Q: The starting design is an antibody Fv against a bacterial SnoaL-like domain-containing protein.

The target sequence is: MAGTNIELIRSLYDAFARRDEEFIAAALDPEVEFHQTEQLPWGGHYKGFPEGVHAFFTKLRSHVDSRPEVERCWEAGDAVVVVGRTRGQVRASGKPFDVPIVVIWKIRNGKIISFEPFIDTPAMLEALAA

The starting design is: VH: EVQLVQSGAEVKKPGASVKVSCKASGYTYPALSTYWVRQAPGQGLEWIGEILIVIVIENFNEKFKSRATLTVDTSTSTAYLELSSLRSEDTAVYYCARGRRMAYWGQGTLVTVSS VL: DIQMTQSPSSLSASVGDRVTITCKASQNIDDELAWFQQKPGKAPKGLIYSANTYFSGVPSRFSGSGSGTDFTLTISSLQPEDFATYYCQQTDSLPYTFGQGTKVEIK

This is the structural model for those sequences.
């Protein structure tokens, strides 16, 4: 049935909002790869679940408390493209931020194999500035 | 089947710290996201906080935030609650729980704080 | 913090009785309510979550209903093993507060 991957990703964002970690963990392929621009303090290439995913979120949370918000999404082959916002506070300063983000999720056999966010990096860096 | 086994009872003096462990078995995931609840003698349940490992979030009841530390050792599937600056009113059974909506509970750890 | 108020605080009942326990939230929590059973000296055990969804292995004589601020746990025919204290918990907003409990005693 068309849209199975998009349904997974929409459920994933709902699971993030509800902090349904069992759903999130079940959706991730053991070989999943997380890619974030090295321009950010949590940037890099993180491989595998749980080790790589844990390392990514550990680094991210050391800098910000953030939550994702979906504005639109669509399927593009084995990918789901999500356009939305990342909102939250910088941990060190308490400064709020609300920046646009595009995320490319890739799915294979009902499991997420790749997460690659494209955040408004200048805006995010400006928020991180002390 | 998920089983959560907690460390044994502790007796502490006011001002001390206690560290309660919660070891999980029977799950396919190596990391354990854990919720902590306590129950003073003859009283109801009080939510202390949570440490969520997959998305790496810690949340606390504000009552405990300055004194509580939550950690997880993923290599041993063991979660820890450390509560510092203990007072007599911290005497309680401390429970760990995990799973969706706290489906799985440890047996509880009695911590007694007396001068 | 969201206050969760249970009624009654205690009740006495006989085996076979229909028992109703209510839980009221100080603000709307949609369906984010769970019910737990606790016997003396034991850890709590989940009965119902999301207002009316069963935890694994829960007997059908237990049922949950409600949404918004008013919720009910019903035991259709009380059994000897159901004498326990029952707690509701909201899972809508941090901190995830419990009700004060309802003790169900044998008459």
């Amino acid at each position: 049935m068309a849209g199975t991957n998009i349904e997974l990703i929409r459920s994933l964002y709902d699971a993030f909002a509800r902090r349904d970690e069992e759903f999130i963990a079940a959706a991730l392929d053991p070989e999943v790869e997380f890619h974030q621009t090295e321009q950010l303090p949590w940037g890099g290439h993180y491989k595998g679940f749980p080790e790589g995913v844990h390392a990514f979120f550990t680094k991210l949370r050391s800098h910000v408390d953030s939550r994702p918000e979906v504005e639109r999404c669509w399927e593009a082959g084995d990918a789901v493209v999500v356009v939305g916002r990342t909102r939250g506070q910088v941990r060190a300063s308490g400064k709020p931020f609300d920046v646009p983000i595009v995320v490319i999720w890739k799915i294979r056999n009902g499991k997420i194999i790749s997460f690659e966010p494209f955040i408004d990096t200048p805006a995010m860096l400006e928020a991180l500035a002390a | 089947e998920v089983q959560l086994v907690q460390s044994g009872a502790e007796v502490k003096k006011p001002g001390a710290s206690v560290k309660v462990s919660c070891k999980a078995s029977g799950y396919t995931y190596p990391a354990l996201s854990t919720y902590w609840v306590r129950q003073a003698p003859g009283q109801g349940l009080e939510w202390i906080g949570e440490i969520l490992i997959v998305i790496v979030i810690e949340n606390f009841n504000e009552k405990f935030k300055s004194r509580a530390t939550l950690t997880v050792d993923t290599s041993t599937s063991t979660a820890y609650l450390e509560l510092s600056s203990l007072r007599s009113e911290d005497t309680a059974v401390y429970y760990c729980a995990r799973g969706r909506r706290m489906a799985y509970w440890g047996q509880g750890t009695l911590v007694t704080v007396s001068s | 913090d969201i206050q969760m108020t249970q009624s009654p605080s205690s009740l006495s009942a006989s085996v076979g009785d229909r028992v109703t326990i209510t839980c009221k939230a100080s603000q709307n929590i949609d369906d984010e309510l769970a019910w737990f059973q606790q016997k003396p000296g034991k850890a709590p055990k989940g009965l119902i979550y999301s207002a009316n969804t069963y935890f694994s292995g829960v007997p059908s004589r237990f049922s949950g209903s409600g949404s918004g601020t008013d919720f009910t746990l019903t035991i259709s025919s009380l059994q000897p093993e159901d004498f326990a204290t029952y707690y509701c918990q909201q899972t809508d907003s941090l901190p995830y507060t419990f009700g004060q409990g309802t003790k169900v005693e044998i008459k």

How does it sit on the target?

A: All structures and binding effects here are computed estimates, untested by experiment. Binder residues carry H: or L: for the heavy or light chain, target residues have no prefix, and numbering is sequential along each chain.

CDR-H2 supplies much of the interface. The backbone of H:I53, H:V54 and H:I55 hydrogen-bonds to E21, while the loop's hydrophobic side chains meet residues including F16, F49 and F57. R19 forms a salt bridge with H:E50 and a hydrogen bond with L:Y96, and D20 pairs with H:R100.

Q: What happens with H:Y27W and H:S33D?

A: H:Y27 has no consistent target contact, and H:S33 hydrogen-bonds to E21. The variant is predicted to bind much more weakly than the starting design. The tryptophan finds no partner, while the aspartate puts a negative charge beside E21. Repulsion is a plausible cause, though either replacement could contribute.

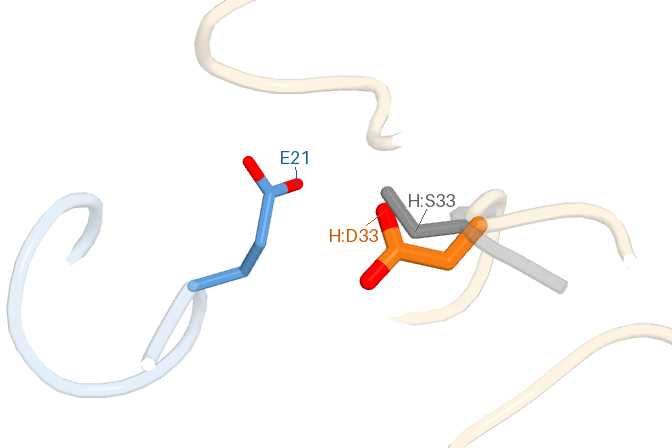
H:S33D beside E21, with the old side chain gray, the new one orange and target residues blue. Dashes in these pictures mark polar contacts in a single prediction; the description keeps to bonds found in a majority of the models.

Q: What about H:Y29L with H:L52S?

A: H:Y29 rests against A25 and F49, and H:L52 against R19 and E21. Together the replacements are predicted to diminish binding. H:L29 makes no lasting contact, and although H:S52 hydrogen-bonds to E21, R19 loses its bonds to H:E50 and L:Y96. A small residue at H:52 may leave that arginine poorly supported.

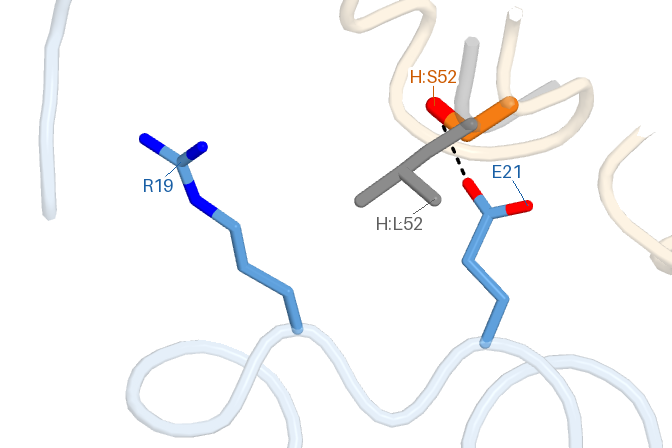
H:L52S with target R19 and E21.

Q: And H:E50Y alone?

A: H:E50 is the salt-bridge partner of R19. Replacing it with tyrosine is computed to be unfavorable. The ring only grazes R19, which also loses its hydrogen bond to L:Y96. This suggests that a complementary charge matters more here than bulk.

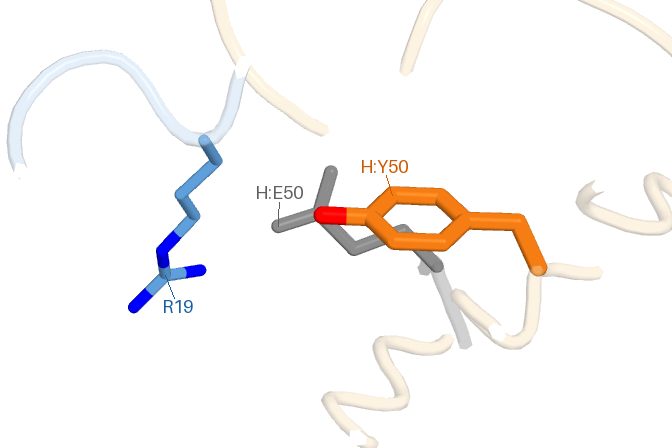
H:E50Y with target R19.

Q: How do H:I53Y and H:I57T fare?

A: H:I53 bonds to E21 through its backbone, and H:I57 leans on R61. This variant is predicted to bind more tightly and becomes the best design so far, so both replacements carry forward. H:Y53 keeps the E21 bond, adds a backbone hydrogen bond with target H54, and lies against P50 and H54. H:T57 hardly reaches R61. The added aromatic packing is the likelier explanation, although the two changes come together.

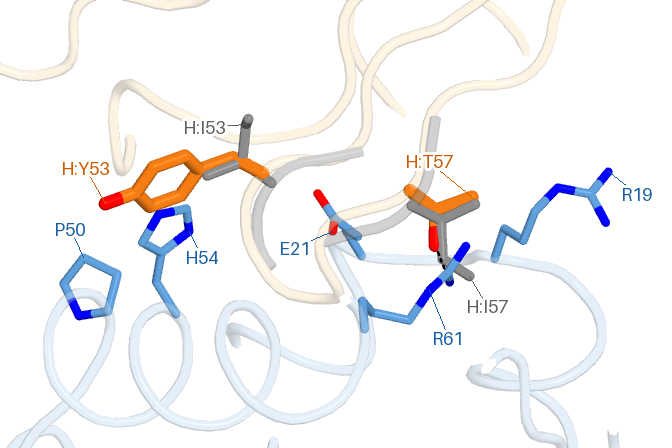
H:I53Y and H:I57T among target R19, E21, P50, H54 and R61.

Q: On that design, what do H:L32W and H:R100D do?

A: H:L32 touches E22, while H:R100 forms its salt bridge with D20 close to the positive R18. The pair is predicted to be harmful. The tryptophan merely brushes E21. The aspartate gains a backbone hydrogen bond with E22 but sits near the negative D20, so attraction probably gives way to repulsion. Lost packing at H:32 may also matter.

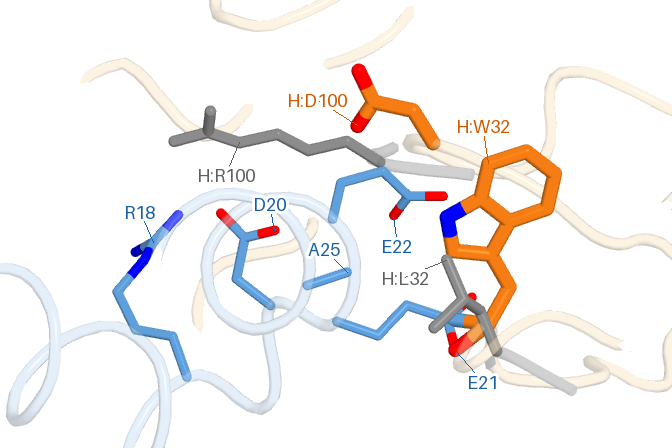
H:R100D and H:L32W with target R18, D20, E21, E22 and A25.

Q: What comes of H:Y53N with H:G99Y?

A: H:Y53 covers P50 and H54, whereas H:G99 scarcely meets E22. The variant is predicted to bind more weakly than the best design so far. Asparagine retains the backbone bond to E21 but gives up P50 and H54. The new contact between H:Y99 and E22 apparently does not compensate.

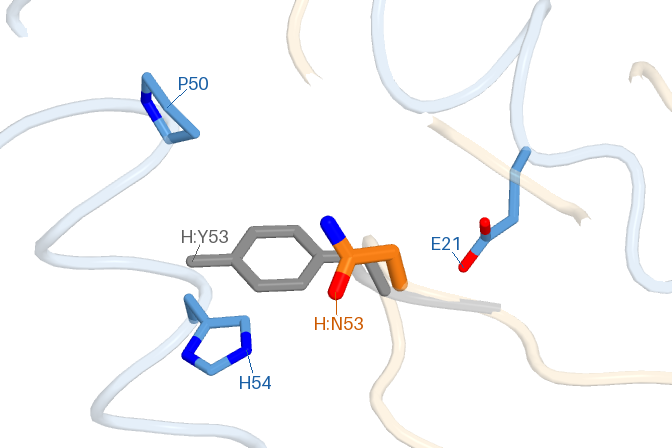
H:Y53N with target E21, P50 and H54.

Q: What does H:V56A do?

A: H:V56 sits against H54, F57 and T58. The replacement is predicted to be harmless, but brings no clear gain, so the best design so far keeps valine. Alanine lets go of H54 while still touching F57 and T58, suggesting that a methyl group is enough against this helix.

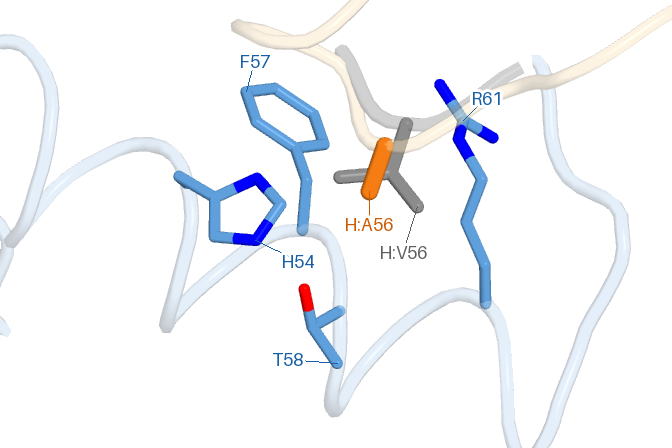
H:V56A with target H54, F57, T58 and R61.

Q: How about H:Y53H and L:D31N?

A: H:Y53 has its packing against P50 and H54, and L:D31 has no regular target partner. The combination is computed to be unfavorable. Histidine preserves the backbone bonds with E21 and H54 but loses the packing, and L:N31 remains unengaged. Taken with the asparagine variant, this points to the larger tyrosine ring being useful, though neither variant changes it alone.

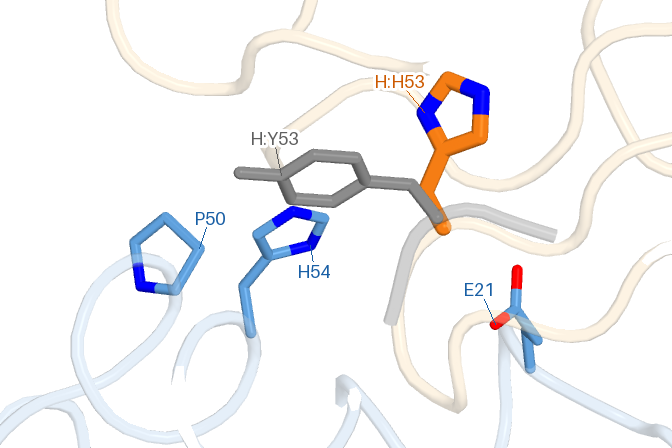
H:Y53H with target E21, P50 and H54.

Q: What is the effect of H:R100Y?

A: H:R100 pairs with D20 and lies near R18. Tyrosine is predicted to boost binding, and this variant becomes the best design so far. H:Y100 rests against both residues and hydrogen-bonds to R18. Nearby, H:R101 gains a hydrogen bond to the R18 backbone, though it also nears the positive R19. A neutral, polar ring probably suits this patch of mixed charge because it can touch both residues while repelling neither.

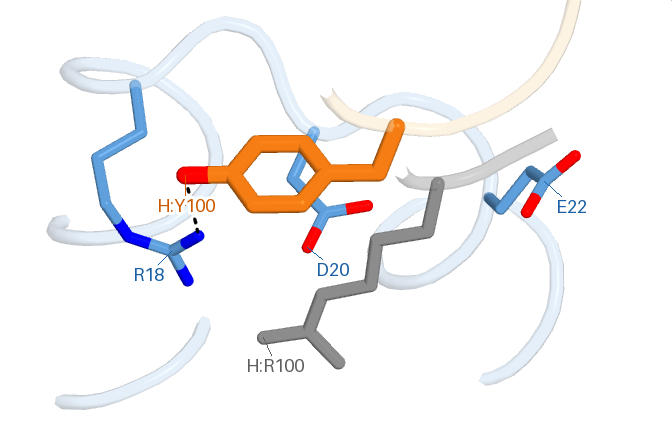
H:R100Y with target R18, D20 and E22.

Q: From there, what happens with H:Y27N and H:V56L?

A: H:Y27 only skims E22, and H:V56 contacts H54, F57 and T58. These replacements are predicted to diminish binding sharply. H:N27 has no stable contact, and H:L56 keeps only H54, perhaps because leucine is too long to settle against F57 and T58. However, both variants that replace H:Y27 fare very poorly, so that tyrosine may have a structural role that its target contacts do not reveal.

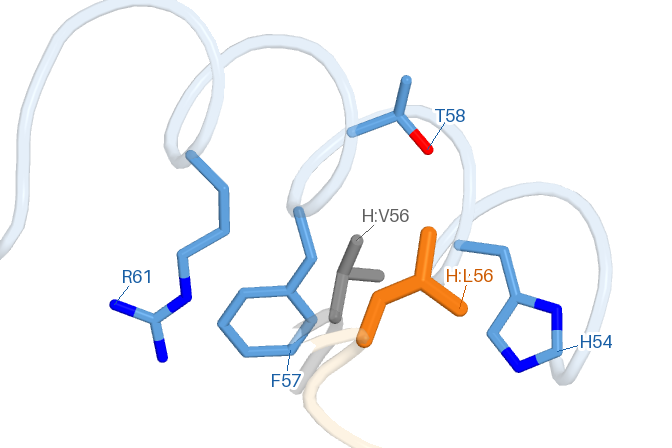
H:V56L with target H54, F57, T58 and R61.

Q: And H:Y29L paired with H:R101S?

A: In this design H:Y29 touches A25, and H:R101 bonds to the R18 backbone while lying near R19. Predicted binding is essentially unchanged, and neither replacement is kept. Leucine meets E22, serine loses touch with the target, and H:P30 picks up F49. Relief of repulsion may offset the lost hydrogen bond. The result also hints that H:L52S is the costlier part of the earlier H:Y29L variant, although the backgrounds differ.

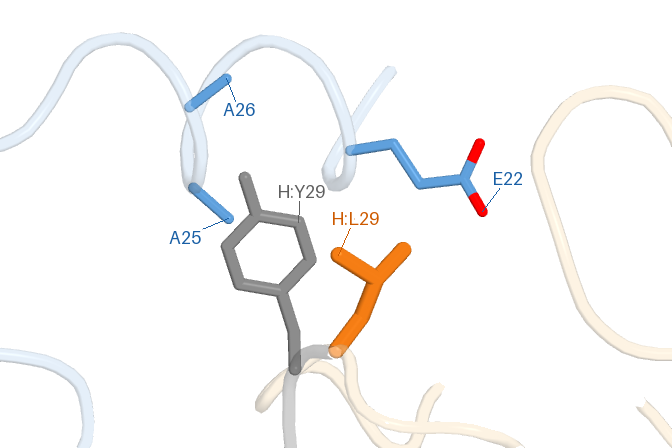
H:Y29L with target E22, A25 and A26.

Q: What about H:P30F?

A: H:P30 has no persistent contact in the best design so far. The replacement is computed to be neutral and is not carried forward. Phenylalanine reaches E22 and A25, but H:Y53 loses its backbone bond to E21, so the gain and loss may cancel.

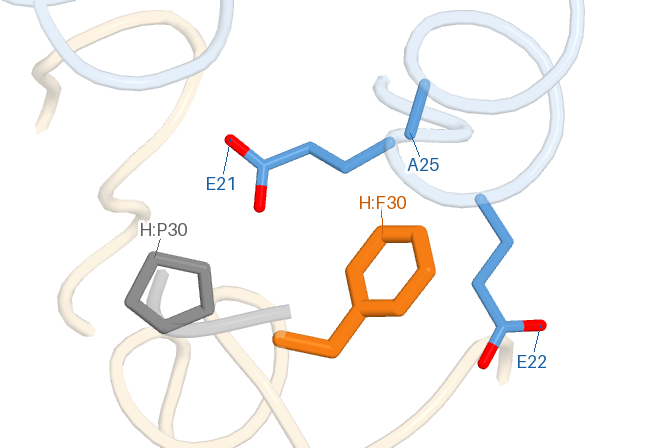
H:P30F with target E21, E22 and A25, the old binder overlaid on the new pose.

Q: How does H:Y35W fare?

A: H:Y35 makes only glancing contact with R19. The tryptophan variant is predicted to bind more weakly. H:W35 does not engage the target, and L:Y96 no longer lies against R19. The bulkier ring may disturb the arginine's surroundings, but the contacts offer only a partial explanation.

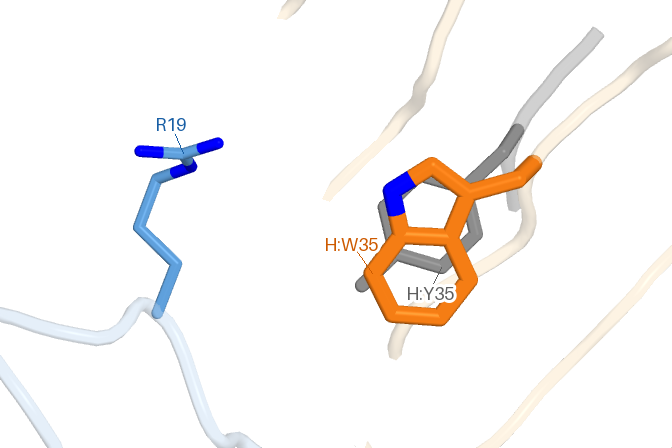
H:Y35W with target R19.

Q: What do H:L52Y and H:V56A do together?

A: H:L52 rests on R19, and H:V56 on H54, F57 and T58. The pair is predicted to be helpful, and both replacements are kept. H:Y52 spans R19 and E21, while H:A56 holds F57 and T58. Elsewhere, H:L32 and the framework residue H:T74 meet P50, and H:T74 hydrogen-bonds to E51, although H:R101 and L:Y96 lose their hydrogen bonds to the target. Since H:V56A alone is neutral in an earlier design, the tyrosine probably drives the gain, possibly helped by the room alanine leaves.

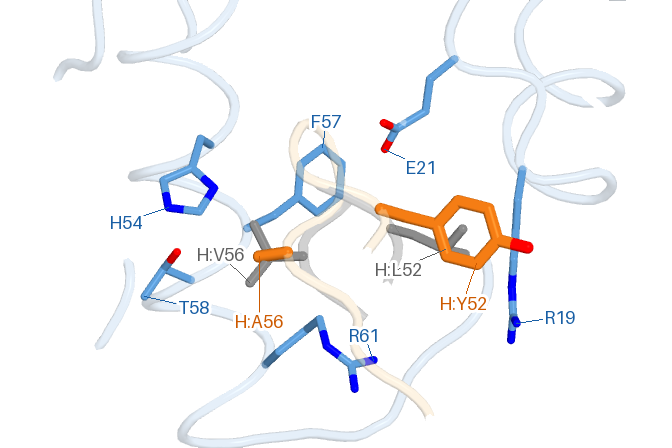
H:V56A and H:L52Y with target R19, E21, H54, F57, T58 and R61.

Q: Which design is best overall?

A: That last variant, which carries H:L52Y, H:I53Y, H:V56A, H:I57T and H:R100Y. It is predicted to bind much more tightly than the starting design, and its interface is modelled with confidence.

Its sequence is: VH: EVQLVQSGAEVKKPGASVKVSCKASGYTYPALSTYWVRQAPGQGLEWIGEIYYVIATENFNEKFKSRATLTVDTSTSTAYLELSSLRSEDTAVYYCARGYRMAYWGQGTLVTVSS VL: DIQMTQSPSSLSASVGDRVTITCKASQNIDDELAWFQQKPGKAPKGLIYSANTYFSGVPSRFSGSGSGTDFTLTISSLQPEDFATYYCQQTDSLPYTFGQGTKVEIK

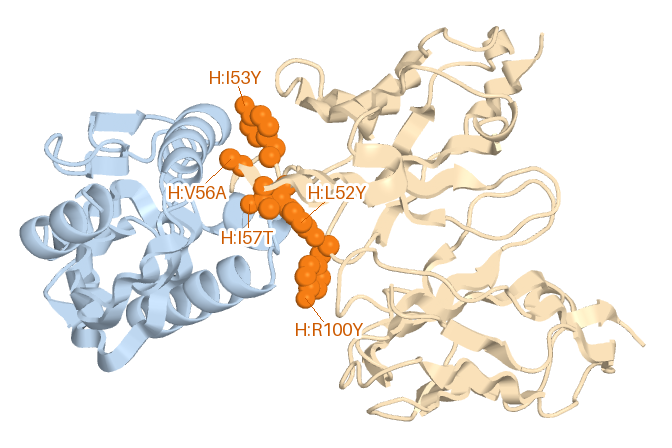
The whole final complex, with the target pale blue, the binder pale orange and side chains that differ from the start as orange spheres.

Q: What does this target want from a binder?

A: The predictions favor an interface built on CDR-H2, with the backbone of H:53 to H:55 bonding to E21, and hydrophobic H:V54 and H:I55 meeting F49 and F16. They favor an acidic side chain at H:50 for R19, and tyrosines at H:52 against R19 and E21, at H:53 against P50 and H54, and at H:100 across R18 and D20. A small side chain suffices at H:56, and threonine at H:57 can hydrogen-bond to R61.

They disfavor trading the H:E50 salt bridge for a ring, or placing tryptophan at H:35. With less certainty, because these replacements come in pairs, they also argue against aspartate at H:33 or H:100 beside the target's acidic residues, smaller side chains at H:52 or H:53, leucine at H:56, and replacing H:Y27.